# Reshaping a minibinder against mRNA interferase

The most distinctive residue of this site on mRNA interferase was the methionine at the very start of the chain, a flexible, oily side chain in a loop just ahead of a helix. An 86-residue helical minibinder was modelled against it and the surrounding surface. Nothing was tested at the bench, so all structures and effects on binding here were a model's predictions.

Target sequence: MKAELLKRGSIWLVDWSPGRGSEQEGIRPALVVQTDLANQNPKYPNVIIVTISTKGRPLPFHISVTPTALNGLNQISYIKCEQILTISKDRLFRYCGFLEADILKKVDVALKGVLNI

Starting binder: GKLMTEKEMDKVAKKFAKAMNNPKELEKLLKKYFSPKDIKKIKNFYEKNRKSGLSDKEAKDQVYKLMLVLLVRSNDKKKEEARRKQ

Computed backbone of the complex, before any changes:
């Protein structure tokens, strides 16, 4: 089942808490933007994500997302396409869902713009 | 539904994938694994995607993803309930 879930466009809760204590404050959603060739390779340990938060700005590369059954978000959220990070696949704590295809197309455009490609 | 293992979940997902182009078999699987409320949500989601401009193939792919999401969430809730009762 996890191989079907970890694909480009999937949304996962990520544990951002380095040197953890008792808090859960660092658990936040992220969007997987890495190629499925790497996502689906069990010997490759990393994943490229962009962050999702409830705090967006009026920027063309902050894409708003309304919660749906498919994407599994709880609040109106913003995909921050400039906040591109490589993390361990082990930090993908809990599966949320899939981003809608039409919104993922907007993310693709924003990523091209941010990276000038 | 009942708590499923990862292997059982994989088998169910494969059954749905094969049934996406077989309306009679898909209806059987929907009734077996989803509530009437969730079946309505799934069917409405197909129509919504078609209205937004997705092709039949694209809309079916989105529906398959929604079914996977709903199966995973249902099973995760059952795992959590079983853990709390211990």
């Amino acid at each position: 089942m996890k191989a079907e879930l970890l694909k480009r466009g999937s949304i996962w809760l990520v544990d951002w808490s380095p040197g953890r204590g008792s808090e859960q404050e660092g658990i936040r959603p992220a969007l997987v933007v890495q190629t499925d060739l790497a996502n689906q390779n069990p010997k490759y340990p990393n994943v490229i994500i962009v962050t999702i938060s409830t705090k967006g700005r009026p920027l063309p590369f902050h894409i708003s997302v309304t919660p749906t059954a498919l994407n599994g978000l709880n609040q109106i959220s913003y995909i921050k396409c400039e906040q591109i990070l490589t993390i361990s696949k082990d930090r993908l704590f809990r599966y949320c869902g899939f981003l809608e295809a039409d919104i993922l197309k907007k993310v693709d455009v924003a990523l091209k713009g941010v990276l000038n490609i | 539904g009942k708590l499923m293992t990862e292997k059982e979940m994989d088998k169910v997902a494969k059954k749905f994938a094969k049934a996406m182009n077989n309306p009679k078999e898909l209806e059987k699987l929907l009734k077996k694994y989803f509530s009437p409320k969730d079946i309505k949500k799934i069917k409405n989601f197909y129509e919504k995607n078609r209205k937004s401009g997705l092709s039949d193939k694209e809309a079916k792919d989105q529906v398959y993803k929604l079914m996977l999401v709903l199966l995973v969430r249902s099973n995760d809730k059952k795992k959590e309930e079983a853990r709390r009762k211990q």

In the starting design, the binder's M9, L68 and V72 gathered around that methionine, target M1, while binder D10 hydrogen-bonded to its backbone. Helix 4 of the binder supplied most of the interface. Its K65 lay against target F98, L66 against A69 and L70, V69 against Y95 and G97, and V72 against L5 and Y95. From the same helix, Q62 hydrogen-bonded to the target backbone at A101, and R73 did so at A69 and C96. F45, on binder helix 3, also met target L70.

Each mutant carried one substitution in the binder and was compared with the incumbent, the best design up to that point.

1. D10N, on helix 1, was predicted to be harmless but no improvement, and was not kept. Aspartate had hydrogen-bonded to the backbone of target M1, whereas the neutral asparagine simply rested against that residue. Binder A13 also came into contact with M1, perhaps offsetting the lost bond.

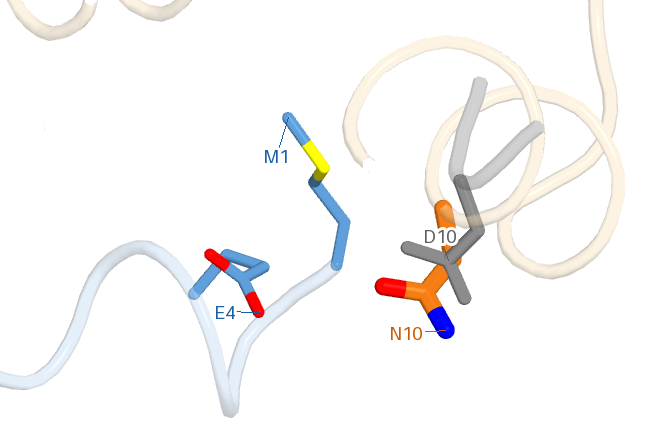
D10N beside target M1 and E4, with the old side chain in gray, the new one in orange and target residues in blue. In every panel, a dashed line is a polar contact in that particular model; only those that persist from model to model count as bonds in the text.

2. R73K, on helix 4, left the binder about as likely to bind, by the model, so arginine stayed. Lysine kept the hydrogen bond to the backbone of target C96 but not to A69, and binder A13 again reached target M1. Another long, positively charged donor could apparently do much of arginine's job.

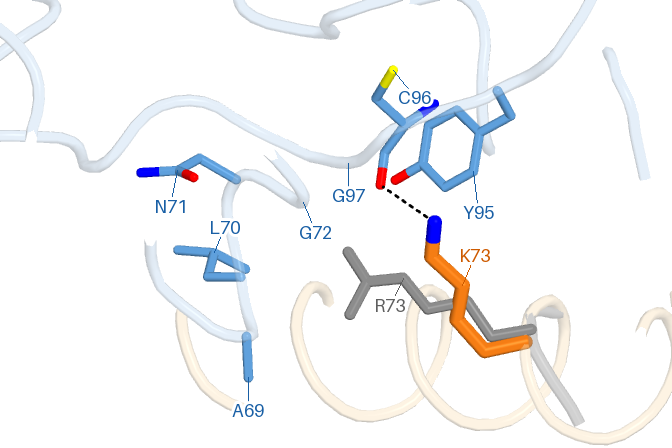
R73K with target A69, L70 and C96.

3. D10S was computed to be favorable and became the incumbent. Serine gave up the backbone bond to target M1, but stayed against that residue and hydrogen-bonded to target E4. A small hydroxyl probably suited the neighboring glutamate better than another negative charge. Elsewhere, binder L68 met target F98 and binder A13 met M1, though the latter contact had already appeared without benefit.

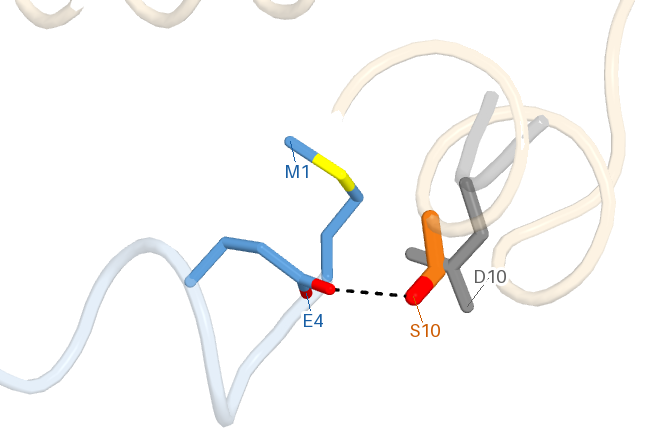
D10S next to target M1 and E4.

4. The calculation strongly disfavored E6Y, on helix 1, and it was dropped. Glutamate had only grazed target M1, while tyrosine settled against it. The added contact did not explain the setback, though a bulky ring may have been hard to accommodate beside the target's N-terminus.

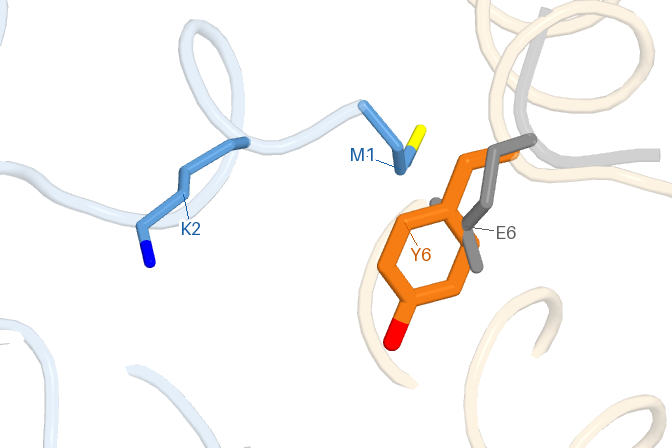
E6Y alongside target M1 and K2.

5. R73W was predicted to be very harmful. Arginine's hydrogen bonds to the backbone of target A69 and C96 disappeared, and tryptophan merely brushed C96. The rigid indole presumably could not present a donor to the backbone carbonyls as the flexible arginine had, and R73 was retained.

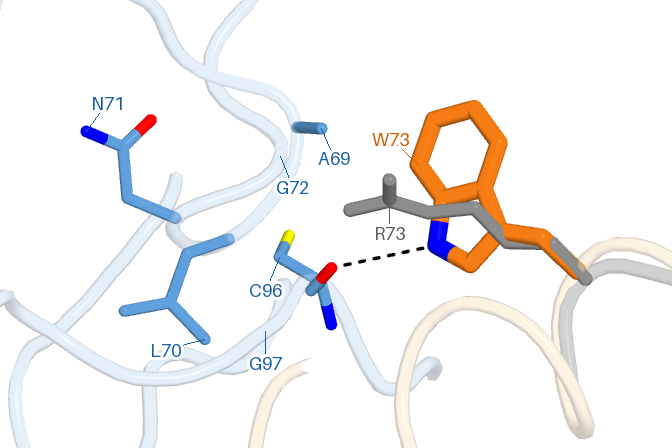
R73W near target residues A69 to G72, C96 and G97.

6. With K65Q, on helix 4, the binder was far more likely to bind, by the model, and the new incumbent carried both D10S and K65Q. Glutamine lay against target F98 as lysine had, so the contact changes were elsewhere. Binder L54, in a loop, reached target A101, binder E58 formed a salt bridge with target K105, and binder Q62 added a hydrogen bond to the backbone of target L99. Meanwhile, binder L66 and L68 parted from target A69 and F98, respectively. A shorter, uncharged side chain may have let helix 4 seat itself differently.

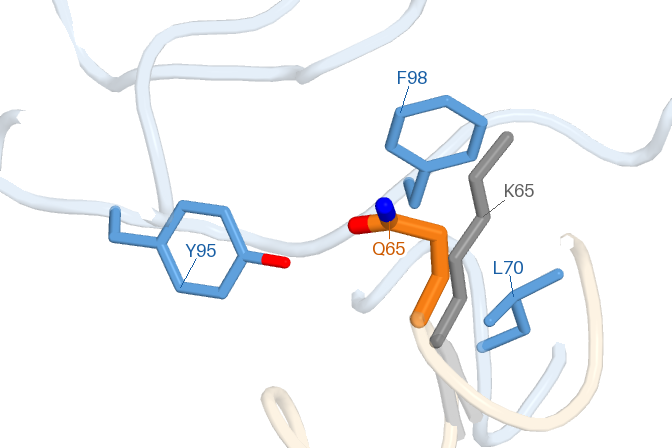
K65Q with target L70, Y95 and F98.

7. D76E, farther along helix 4, was computed to be neutral, and the incumbent stood. Neither aspartate nor glutamate made a lasting contact with the target, so lengthening the side chain while keeping its charge probably had little to act on.

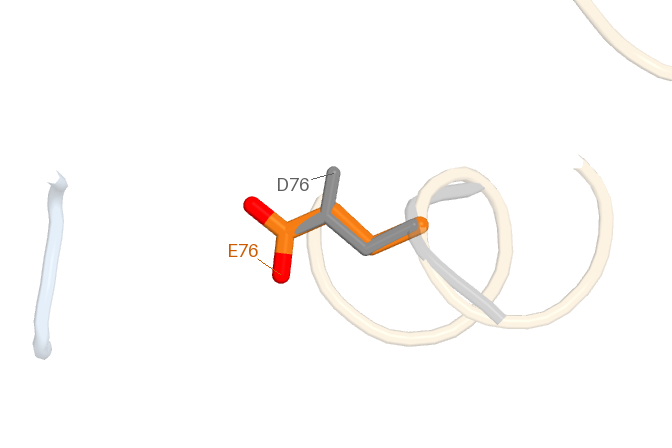
D76E, with no target residue close enough to be drawn.

8. R73Y was disfavored by the calculation and set aside. Tyrosine hydrogen-bonded to the backbone of target C96 but lost A69, while binder V69 picked up target L70. Lysine had kept the same backbone bond without penalty in the starting design, which suggested that charge or flexibility also mattered here.

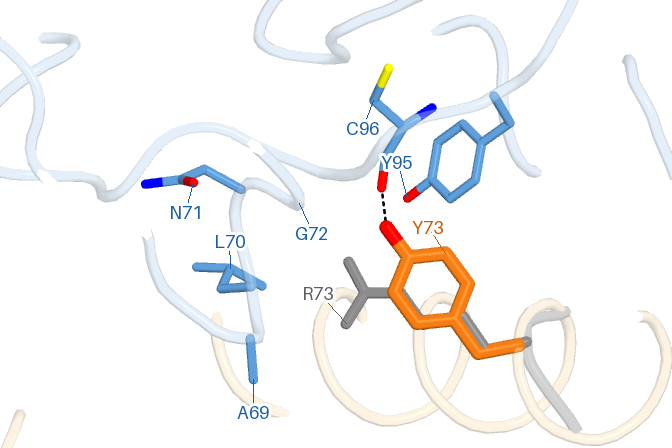
R73Y beside target A69, L70, Y95 and C96.

9. E6F was computed to be unfavorable, so glutamate remained. Like tyrosine, phenylalanine turned a glancing touch of target M1 into a fuller contact, and this time binder A13 lost its hold on M1. Since both rings fared poorly, tyrosine's hydroxyl was unlikely to have been the whole problem.

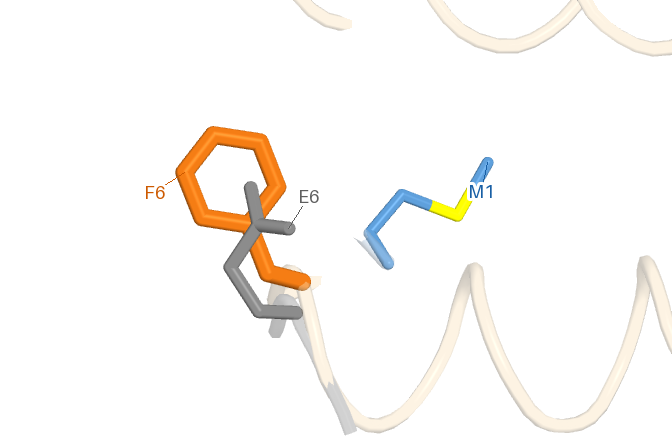
E6F next to target M1.

10. The model made V69L, on helix 4, much less likely to bind, and valine was kept. Valine had fitted against the target's strand residues Y95 and G97. Leucine held Y95 but exchanged G97 for L70, and binder R73 lost its bond to the backbone of target C96. A new bond from binder E6 to the backbone of target M1 did not compensate. Glycine lets a partner approach closely, and the longer leucine may have propped the helix away from the strand.

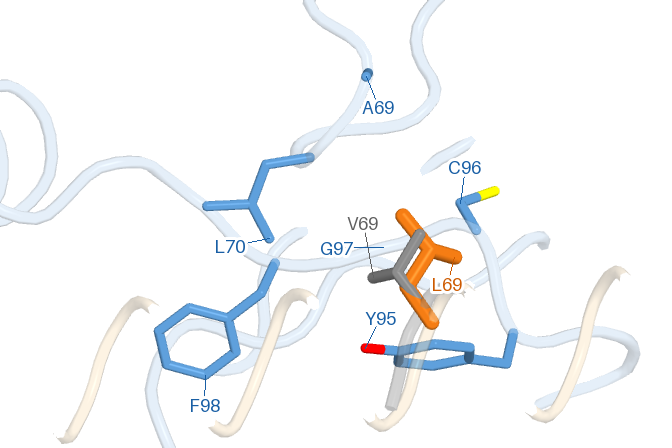
V69L among target L70, Y95, C96 and G97.

11. S10D, which restored the original aspartate, was predicted to be harmful. Serine's contact with target M1 and hydrogen bond to E4 gave way to faint touches, and binder A13 lost E4 too. Binder Y64 gained a hydrogen bond to E4 and binder L66 regained target A69, but serine kept its place. Repulsion between aspartate and E4 was again a plausible reading.

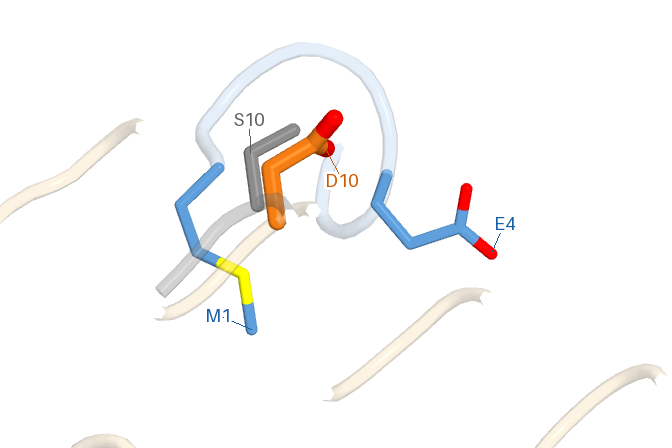
S10D with target M1 and E4.

12. E6D was neither favored nor disfavored by the calculation, and was not adopted. Where glutamate had skimmed target M1, the shorter aspartate nestled against it and hydrogen-bonded to its backbone. A small acid was tolerated, but once more a closer contact from this position brought no predicted gain.

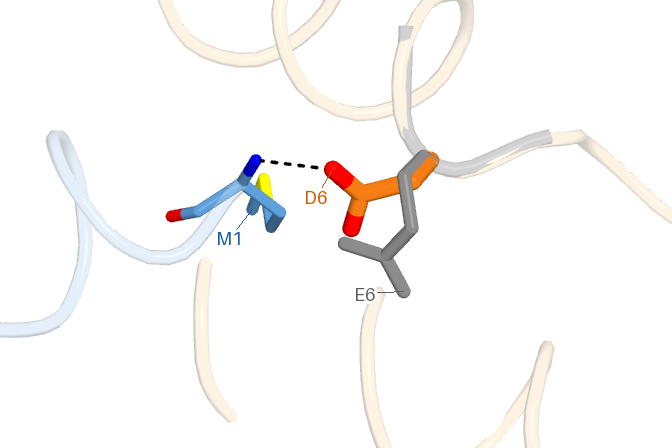
E6D beside target M1.

13. L68H, on helix 4, was computed to be highly unfavorable and was discarded. Histidine still touched target L5, as leucine did in the incumbent. However, binder A13 lost target M1 and E4, and binder Q62 lost its backbone bond to target L99, while binder L66 regained target A69. A polar ring probably matched the oily L5 poorly, with effects that spread across the interface.

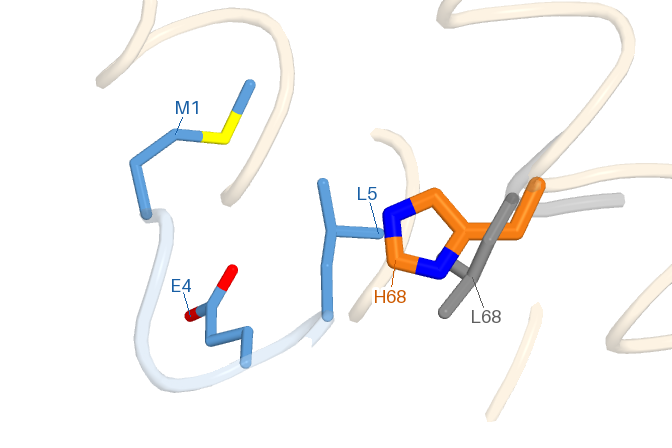
L68H near target M1, E4 and L5.

14. Q65I was predicted to be severely harmful, leaving glutamine in place. Glutamine had rested on target F98, but with isoleucine the model could not place the binder reliably, so there were no contacts to compare. Branching close to the backbone may have fitted badly where the unbranched stems of lysine and glutamine had been accepted.

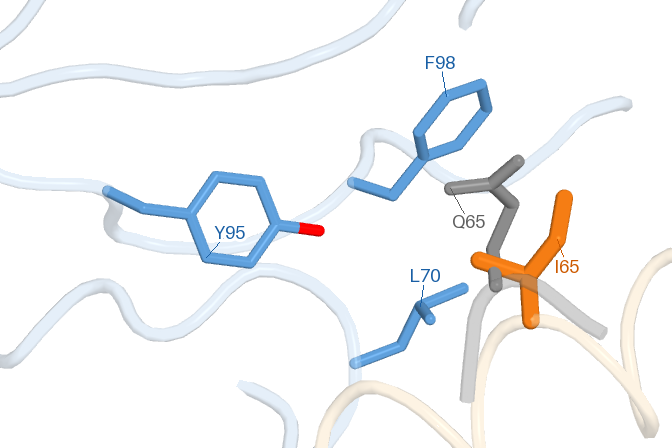
Q65I with target L70, Y95 and F98.

15. Q62H, also on helix 4, made binding far less likely, by the model, and was rejected. Glutamine had hydrogen-bonded to the backbone of target L99 and A101 while lying along E100 and A101. Histidine only leaned on A101. Binder L54 also lost A101, and the salt bridge from binder E58 to target K105 broke. The ring seemed unable to match the reach and bonding geometry of the amide.

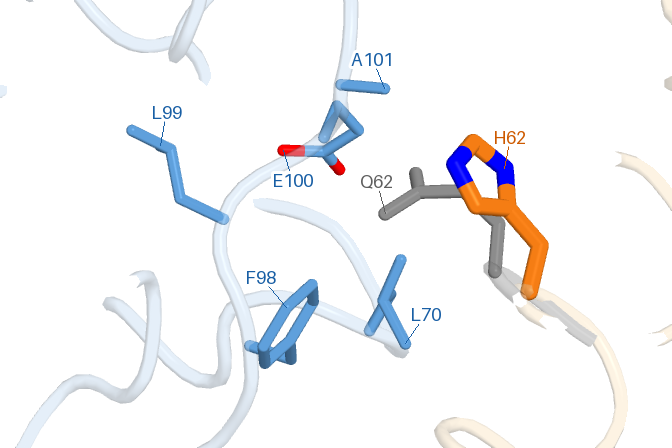
Q62H alongside target F98, L99, E100 and A101.

16. L66F was predicted to be harmless, without displacing the incumbent. From helix 4, leucine had touched target L70, and phenylalanine reached A69 as well. There appeared to be room for a larger hydrophobic group against this target loop, but no reward for filling it.

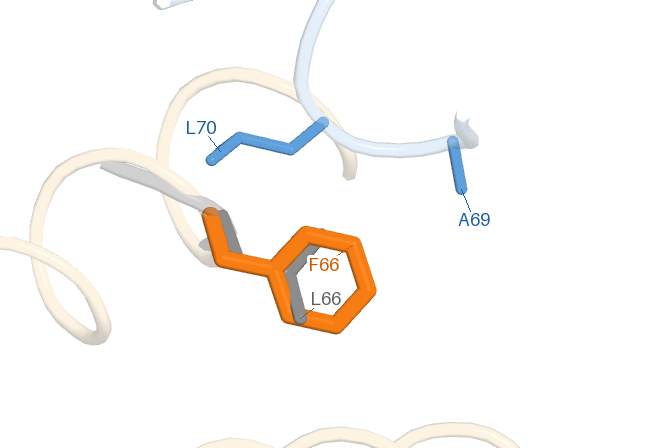
L66F next to target A69 and L70.

17. The calculation heavily disfavored R73V, and arginine stayed. Valine, short and without a side-chain donor, lost the bonds to the backbone of target A69 and C96 and found no stable contact of its own. Binder E6 gained contact with target M1, and binder V69 with target L70, but these did not make up the difference.

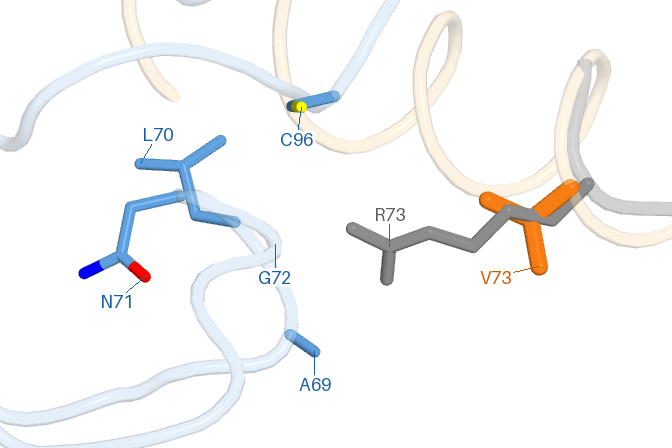
R73V near target residues A69 to G72 and C96.

18. R73I was computed to be strongly unfavorable and was likewise dropped. Isoleucine lost the same backbone bonds and made no persistent contact, with the same gains at binder E6 and V69. Its extra carbon was evidently no replacement for a long side chain with a polar tip.

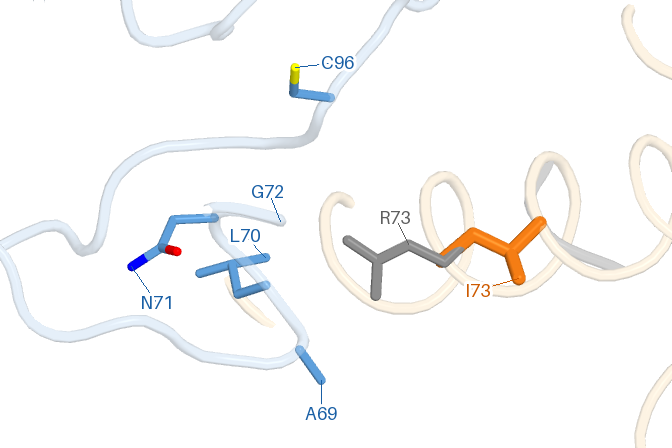
R73I with target residues A69 to G72 and C96.

19. Y64V, on helix 4, was predicted to be very harmful, and the incumbent held. Tyrosine had only brushed target E4, and valine had no regular partner on the target. Binder A13 lost target M1 and E4, while binder S10 settled against E4 and binder L66 against target A69. Direct contacts hardly explained so large an effect, and the ring may instead have helped to position helix 1 within the binder.

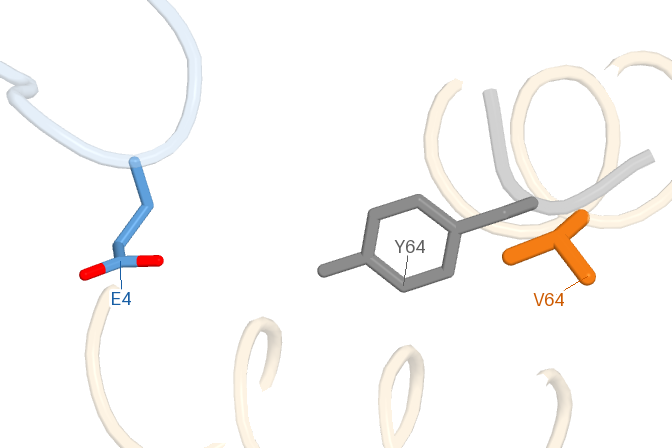
Y64V beside target E4.

The best design overall was mutant 6, which carried D10S and K65Q. It was far more likely to bind than the starting design, by the model, and its interface was predicted with confidence.

Final binder: GKLMTEKEMSKVAKKFAKAMNNPKELEKLLKKYFSPKDIKKIKNFYEKNRKSGLSDKEAKDQVYQLMLVLLVRSNDKKKEEARRKQ

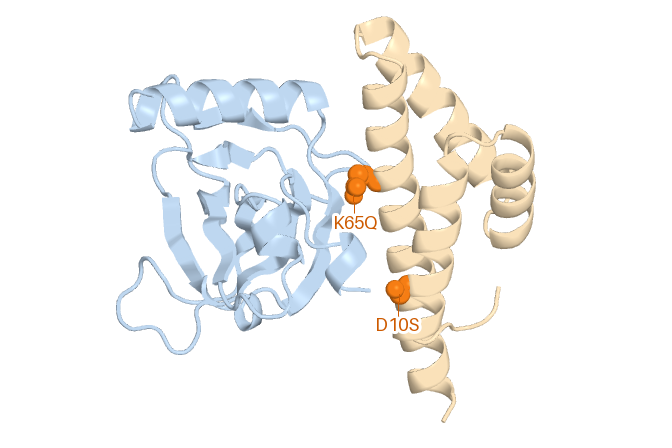
The final complex, with the target in pale blue, the binder in pale orange and the side chains changed by D10S and K65Q as orange spheres.

The predictions favored a binder whose helix 4 carried the interface and reached the target's backbone with long polar side chains. That meant glutamine at 62 for target L99 and A101, and arginine at 73 for target A69 and C96, with lysine tolerated at 73 in the starting design. Between them, the calculation preferred neutral glutamine at 65 against target F98, compact valine at 69 against Y95 and G97, and leucine at 68 against L5. Position 66 accepted leucine or phenylalanine against target L70. On helix 1, serine at 10 best suited target M1 and E4. Nonpolar contacts from binder M9, A13, F45, L54 and V72, and the salt bridge from binder E58 to target K105, completed the interface, though these positions were never varied.

The predictions argued against aromatic rings at binder position 6, a negative charge at 10, histidine at 62 or 68, isoleucine at 65, leucine at 69, and aromatic or short hydrophobic side chains at 73. They also favored keeping tyrosine over valine at 64, although it scarcely met the target. Extra contact alone was a poor guide, since both favored substitutions replaced a charged side chain with a shorter, neutral, polar one.